The starting design is a helical minibinder of 73 residues, and its target is a DUF6924 domain-containing protein from Streptomyces.

Target sequence: MSMRLPDAPYGLVIRTNRTDNDAWETVVGLIHAGIAELAELYPGQEPHPLLTFVDDPGFYELSPDQARVLIDEDQDWEQHGTVFLADFETMTAPGRTLLAVTGHSGDDDAGARWYFRLRPAAVGQVHLALSTKMSFAEFVEDVGDDGVYRY

Starting design: SSEAIEEIADELAELAEKFPIYRDYFLETIEDVRNEGYPEESLEELLEELEDFNPDDPFDLMKLLRKIKKILR

All structures and binding outcomes here are computed, not measured.

Around the binder's helix 2, Phe19 and Ile21 rest against target His48, with Ile21 also reaching Leu38 and Leu50. Binder Tyr22, Tyr25 and Glu28 face target Leu128, Thr132 and Lys133. Further along the binder, the loop residues Pro58 and Phe59 meet the target between Asp7 and Tyr10, while Met62 and Lys69 make contact from helix 4.

## Variant 1: Tyr25Leu

Is Tyr25Leu predicted to improve binding to the target?

Result: No, predicted binding is far worse. Tyr25, on helix 2, lies against target Thr132 and Lys133, and with leucine the model finds no reliable placement for the binder. A flat ring may cover these side chains better than a branched chain can.

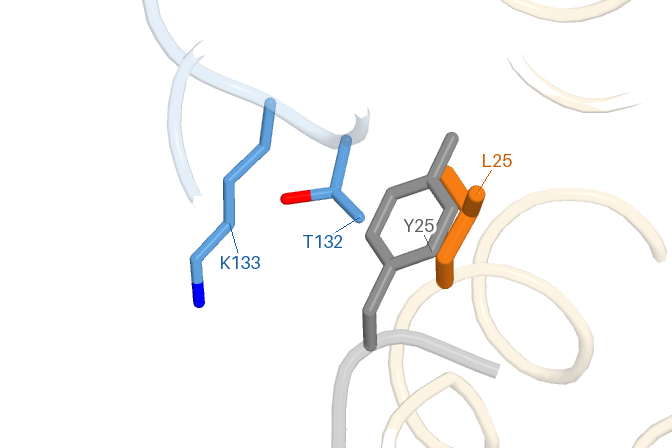
Tyr25Leu beside target Thr132 and Lys133, with the old side chain gray, the new one orange and target residues blue. Throughout, dashed lines are the polar contacts of just the one model drawn; some don't hold up in repeat predictions, and the text doesn't count them.

## Variant 2: Asp24Asn

In the model, does Asp24Asn tighten or loosen the complex?

Result: It loosens the modelled complex. Asp24, on helix 2, only grazes target Tyr42, yet its neutral counterpart leaves the binder's position uncertain. So faint a contact does not explain the loss.

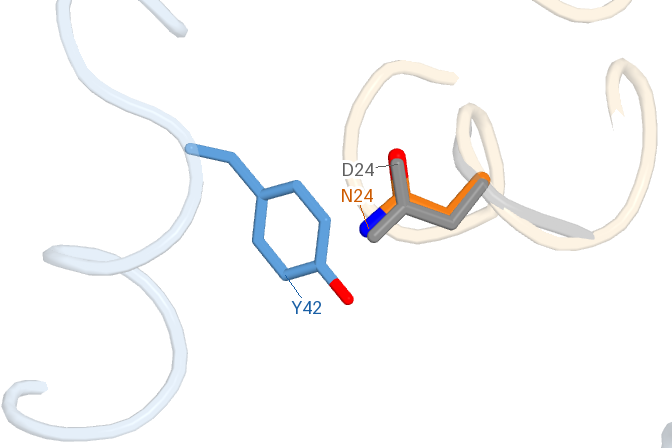
Asp24Asn near target Tyr42.

## Variant 3: Ile21Phe

Is Ile21Phe expected to disrupt association with the target?

Result: No, predicted association is promoted, and this variant becomes the current lead. On helix 2, isoleucine touches target Leu38, His48 and Leu50. Phenylalanine keeps these, adds Ile35, Ala39, Tyr42, Pro47 and Leu128, and makes a backbone hydrogen bond with His48. The larger ring appears to fill a mostly hydrophobic pocket. Binder Tyr22 also gains a hydrogen bond to target Ser131.

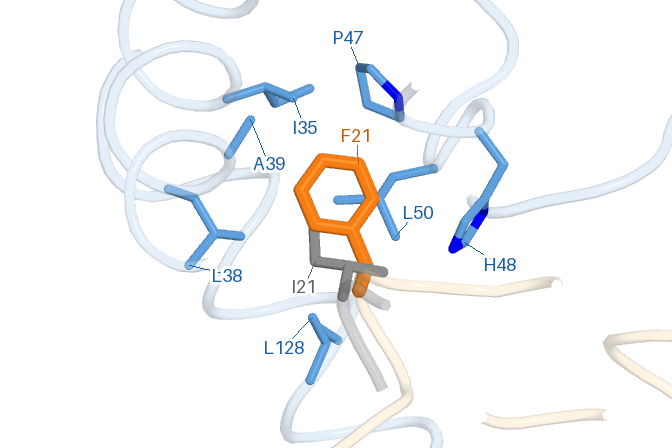
Ile21Phe among target Ile35, Leu38, Ala39, Pro47, His48, Leu50 and Leu128.

## Variant 4: Met62Ile

Is the Met62Ile variant predicted to bind more tightly than the current lead?

Result: No; predicted binding is weaker. Met62 extends from helix 4 to target His127, which isoleucine hardly reaches. A shorter, branched side chain probably spans this gap poorly.

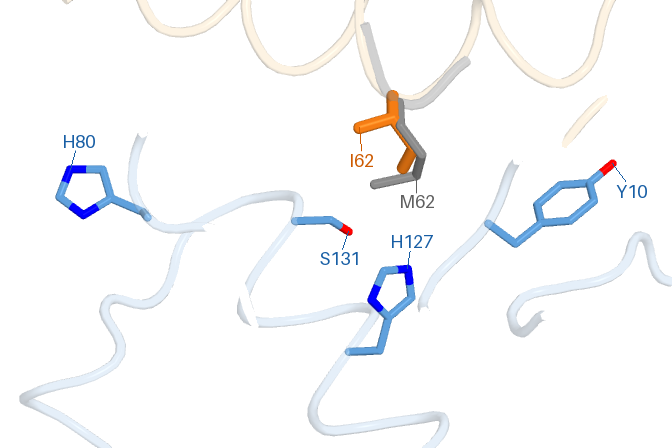
Met62Ile near target Tyr10, His80, His127 and Ser131.

## Variant 5: Phe59Lys + Met62Gln

True or false: relative to the current lead, Phe59Lys + Met62Gln would favor binding in the model.

Result: True; predicted binding improves, and both mutations join the current lead. In the loop, position 59 trades packing against target Asp7, Ala8 and Pro9 for a backbone hydrogen bond with Gln79. Gln62 hydrogen-bonds to target His127, where methionine merely packed, and lies against Tyr10 and Gln79. Binder Leu61 now meets target Tyr10, and binder Lys70 forms a salt bridge with target Glu78. Polar side chains seem to suit this region, though neither mutation can be credited alone.

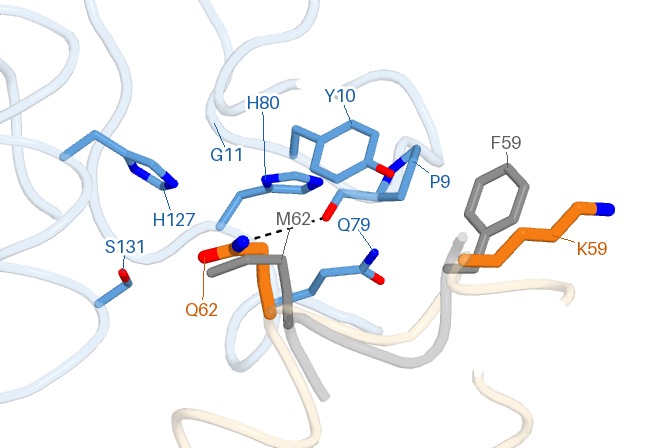
Phe59Lys + Met62Gln near target Pro9, Tyr10, Gln79, His127 and Ser131.

## Variant 6: Tyr22Ser + Leu61Trp

Does Tyr22Ser + Leu61Trp improve predicted binding?

Result: No, it makes predicted binding far worse. Tyr22, on helix 2, contacts target His48, Leu50, Leu128, Ser131 and Thr132, while Leu61, on helix 4, rests on target Tyr10. The variant has no dependable docked position. Serine may leave a cavity, tryptophan may crowd the interface, or both.

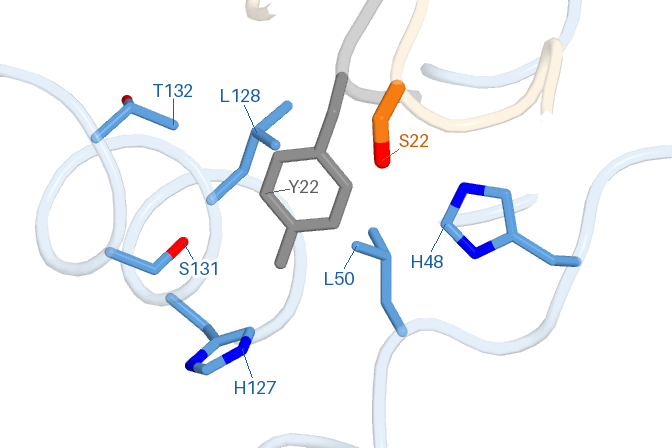
Tyr22Ser, with the variant overlaid on the earlier design's pose, near target His48, Leu50, Leu128, Ser131 and Thr132.

## Variant 7: Tyr25Thr

Does Tyr25Thr tighten or loosen the modelled complex?

Result: It loosens the modelled complex greatly. Threonine keeps the tyrosine's contact with target Thr132 but loses Lys133, and the hydrogen bonds from binder Phe21 and Tyr22 to target His48 and Ser131 disappear. Together with the leucine result, this suggests that the ring's reach matters more than hydrophobicity or a hydroxyl alone.

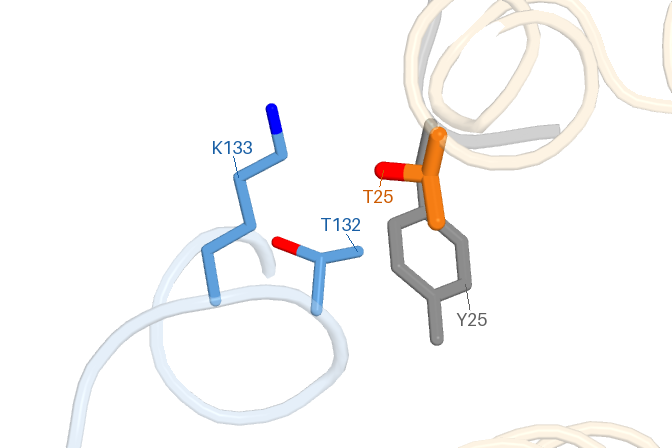
Tyr25Thr beside target Thr132 and Lys133.

## Variant 8: Leu61Asp

In the model, does Leu61Asp disrupt association?

Result: Yes, predicted association is weakened. Leucine packs against target Tyr10, whereas aspartate scarcely touches it. A short, charged side chain is probably a poor partner for that aromatic face.

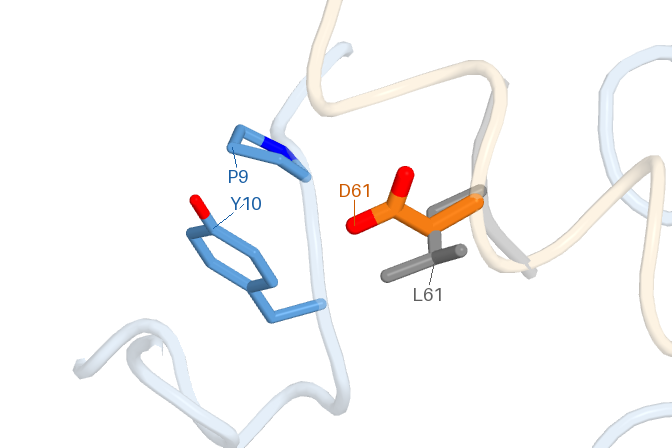
Leu61Asp near target Pro9 and Tyr10.

## Variant 9: Phe19Asn

Is the Phe19Asn variant expected to bind more tightly than the current lead?

Result: No; modelled binding is weaker. Phe19, in the loop before helix 2, leans on target His48. Asparagine barely reaches it, and the neighboring backbone hydrogen bond from binder Phe21 is lost. The histidine may need a broader surface against it.

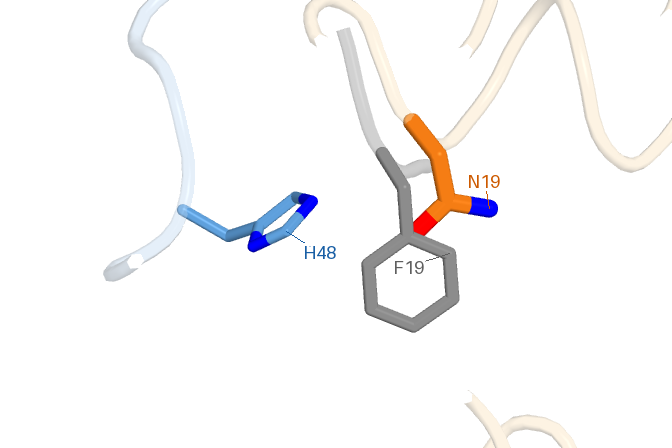
Phe19Asn beside target His48.

## Variant 10: Phe21Ile

True or false: Phe21Ile would favor predicted binding relative to the current lead.

Result: False; it strongly disfavors predicted binding. Restoring isoleucine keeps target Leu38, Tyr42 and Leu50 in contact but gives up Ile35, Ala39, Pro47, His48 and the backbone hydrogen bonds. The ring's advantage therefore persists alongside Lys59 and Gln62.

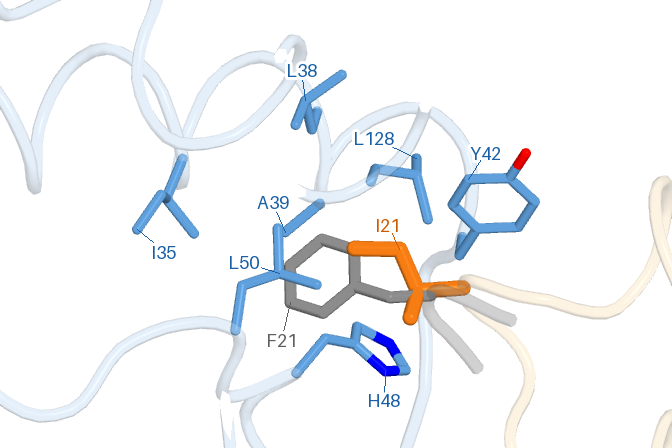
Phe21Ile among target Ile35, Leu38, Ala39, Tyr42, His48, Leu50 and Leu128.

## Variant 11: Lys18Tyr

Is Lys18Tyr predicted to improve binding?

Result: No, the prediction is roughly neutral, and the current lead stays. From helix 1, both lysine and tyrosine only skim target His48. An added ring seems to offer little this far out.

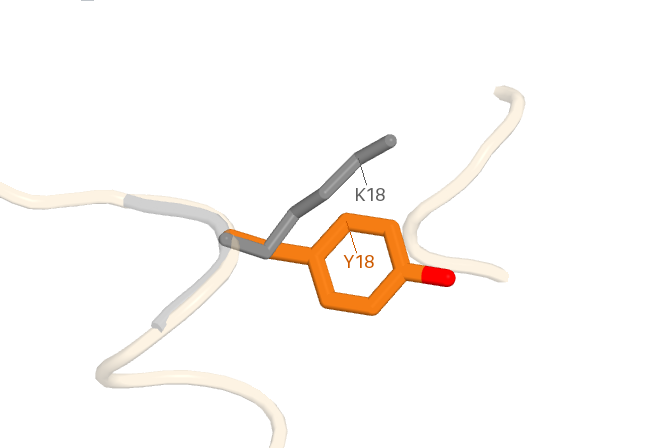
Lys18Tyr, with no target residue close enough to be drawn.

## Variant 12: Phe19Ala

In the model, does Phe19Ala tighten or loosen the complex?

Result: It loosens the modelled complex. Alanine all but loses the packing against target His48, and binder Tyr22 no longer hydrogen-bonds to target Ser131. Since a small nonpolar residue falls short just as asparagine does, the missing ring is the likely cause.

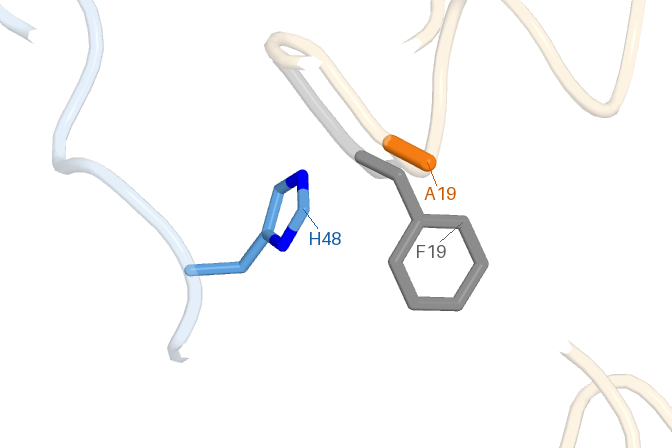
Phe19Ala beside target His48.

## Variant 13: Phe19Tyr

Is Phe19Tyr predicted to disrupt association?

Result: No, modelled association is promoted, and Tyr19 enters the current lead. Tyrosine preserves the ring against target His48, and binder Pro58 regains contact with target Tyr10. The added hydroxyl shows no hydrogen bond to the target, so the contacts explain the gain only in part.

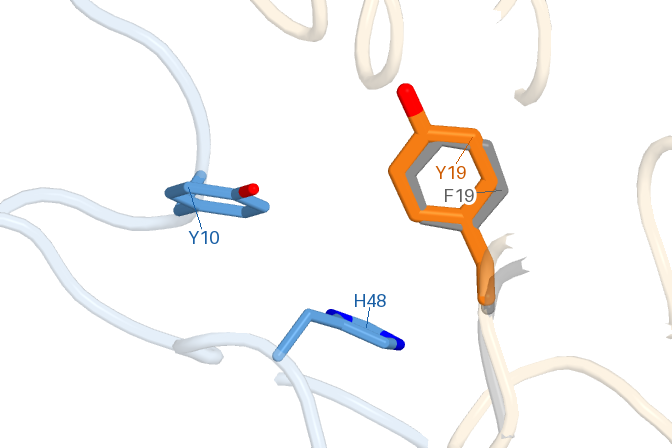
Phe19Tyr near target Tyr10 and His48.

## Variant 14: Phe21Tyr + Lys59Met

Is the Phe21Tyr + Lys59Met variant predicted to bind more tightly than the current lead?

Result: No; predicted binding is much weaker. Tyr21 keeps most of the pocket contacts but loses target Ile35. Lys59, which forms a salt bridge with target Asp7 in the current lead, gives way to methionine packing on Asp7, Ala8, Pro9 and Trp77. A hydroxyl in a greasy pocket or the lost charge pair could be responsible.

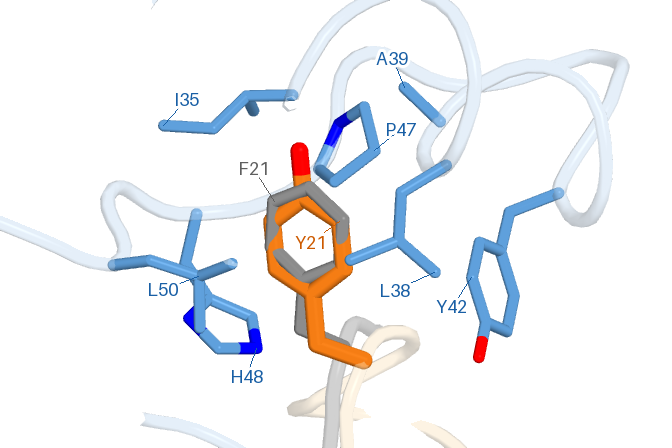
Phe21Tyr among target Ile35, Leu38, Ala39, Tyr42, Pro47, His48 and Leu50.

## Variant 15: Phe21Ile + Gln62Lys

True or false: in the model, Phe21Ile + Gln62Lys would favor binding over the current lead.

Result: False; predicted binding falls sharply. The variant gives up both the pocket-filling ring and the glutamine that hydrogen-bonds to target His127, and it cannot be placed with confidence. Phe21Ile is already very costly alone, so the lysine's share is unknown.

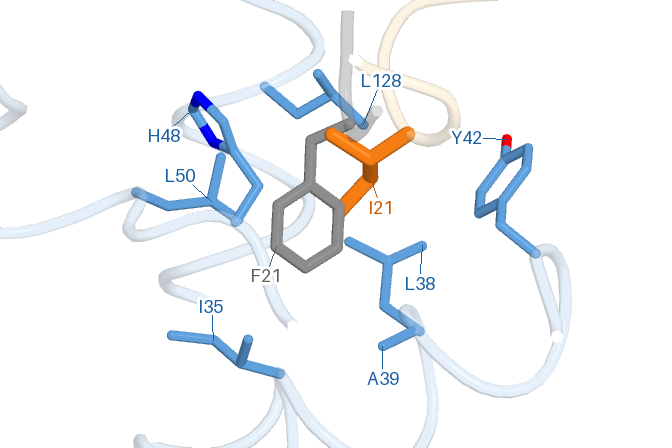
Phe21Ile near target Ile35, Leu38, Ala39, Tyr42, His48, Leu50 and Leu128.

## Variant 16: Phe21Leu + Lys59Gly

Does Phe21Leu + Lys59Gly improve computed binding?

Result: No, computed binding is far worse. Leucine retains target Leu38, Ala39, Tyr42 and Leu50 but misses Ile35, Pro47 and His48. Glycine loses the salt bridge to target Asp7 and just brushes Pro9. An underfilled pocket would fit the isoleucine results, although the loop mutation may contribute too.

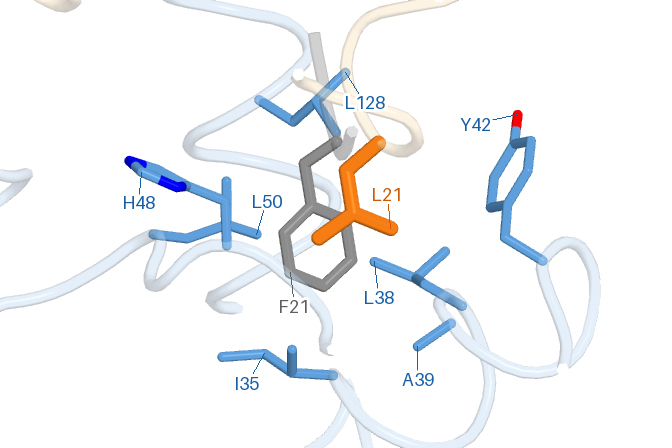
Phe21Leu among target Ile35, Leu38, Ala39, Tyr42, His48, Leu50 and Leu128.

## Variant 17: Phe21Ser + Asp60His

Does Phe21Ser + Asp60His tighten or loosen the modelled complex?

Result: It loosens the modelled complex greatly. Serine hydrogen-bonds to the backbone of target His48 and Pro49, but of the ring's packing partners it keeps only Leu50. At loop position 60, both aspartate and histidine barely meet target Gln79. The emptied pocket is the likelier cause, though this pair cannot establish that.

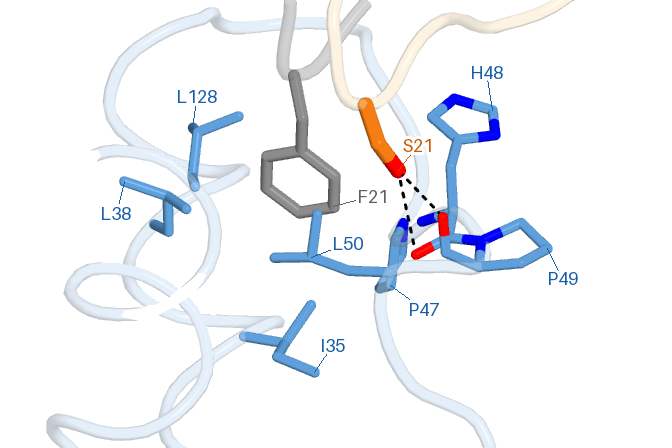
Phe21Ser near target Ile35, Leu38, Pro47, His48, Pro49, Leu50 and Leu128.

## Variant 18: Tyr22His + Tyr25Gln

Is Tyr22His + Tyr25Gln expected to disrupt association?

Result: Yes, predicted association is severely disrupted. Between them, the two helix 2 tyrosines cover target His48, Leu50, Leu128, Ser131, Thr132 and Lys133. With smaller, more polar replacements, no trustworthy arrangement emerges. Lost packing is a plausible reason, but the two effects cannot be separated.

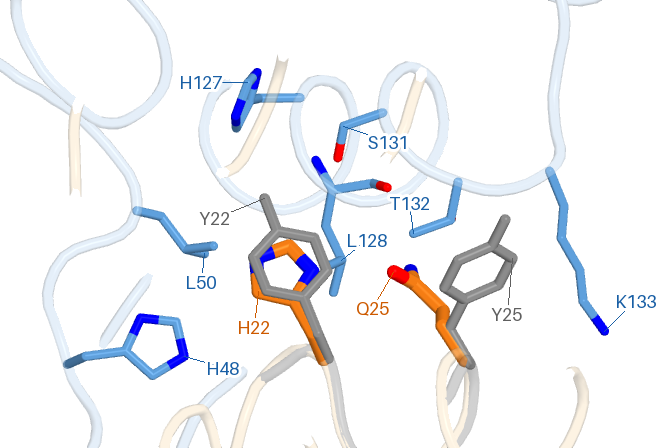
Tyr22His + Tyr25Gln, overlaid on the earlier design's pose, near target His48, Leu50, Leu128, Ser131, Thr132 and Lys133.

## Variant 19: Leu61Lys

In the model, does the Leu61Lys variant bind more tightly than the current lead?

Result: No; predicted binding is much weaker. Lysine replaces leucine's packing on target Tyr10 with glancing contacts to Tyr10 and His48, and binder Gln62 also loses Tyr10. With both charges faring poorly, this position appears to favor a nonpolar side chain.

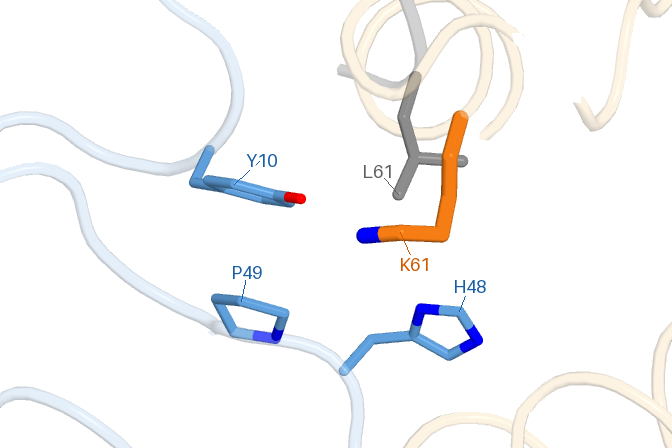
Leu61Lys near target Tyr10, His48 and Pro49.

## What this target wants

The best design is variant 13, carrying Phe19Tyr + Ile21Phe + Phe59Lys + Met62Gln. It is predicted to bind far better than the starting design, with a confidently modelled interface.

Final design: SSEAIEEIADELAELAEKYPFYRDYFLETIEDVRNEGYPEESLEELLEELEDFNPDDPKDLQKLLRKIKKILR

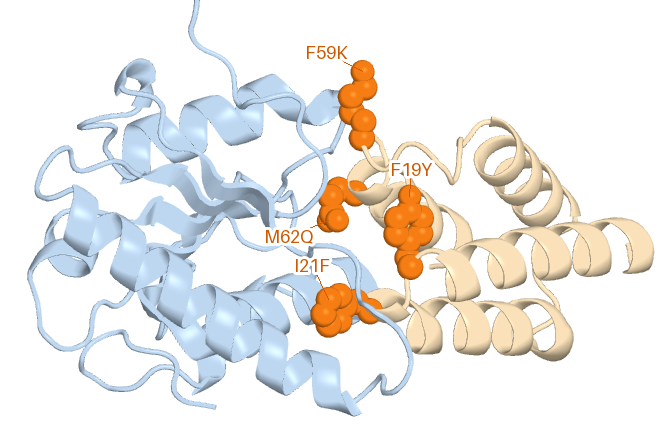
The final complex, with the target pale blue, the binder pale orange and side chains that differ from the start as orange spheres.

The predictions favor an aromatic cluster around the binder's helix 2. Phe21 fills the target pocket that includes Ile35, Leu38, Ala39 and Leu50. Position 19 needs a ring against target His48, preferably tyrosine, and Tyr25 covers target Thr132 and Lys133. Tyr22 bridges these patches, although it is only ever replaced alongside another mutation.

Around helix 4, the predictions favor nonpolar Leu61 against target Tyr10, with polar neighbors. Lys59 pairs with target Asp7 and Gln62 hydrogen-bonds to target His127, their benefit being shown only as a pair.

The predictions argue against smaller side chains at binder positions 19, 21 and 25, a charge at 61, isoleucine at 62 and asparagine in place of Asp24.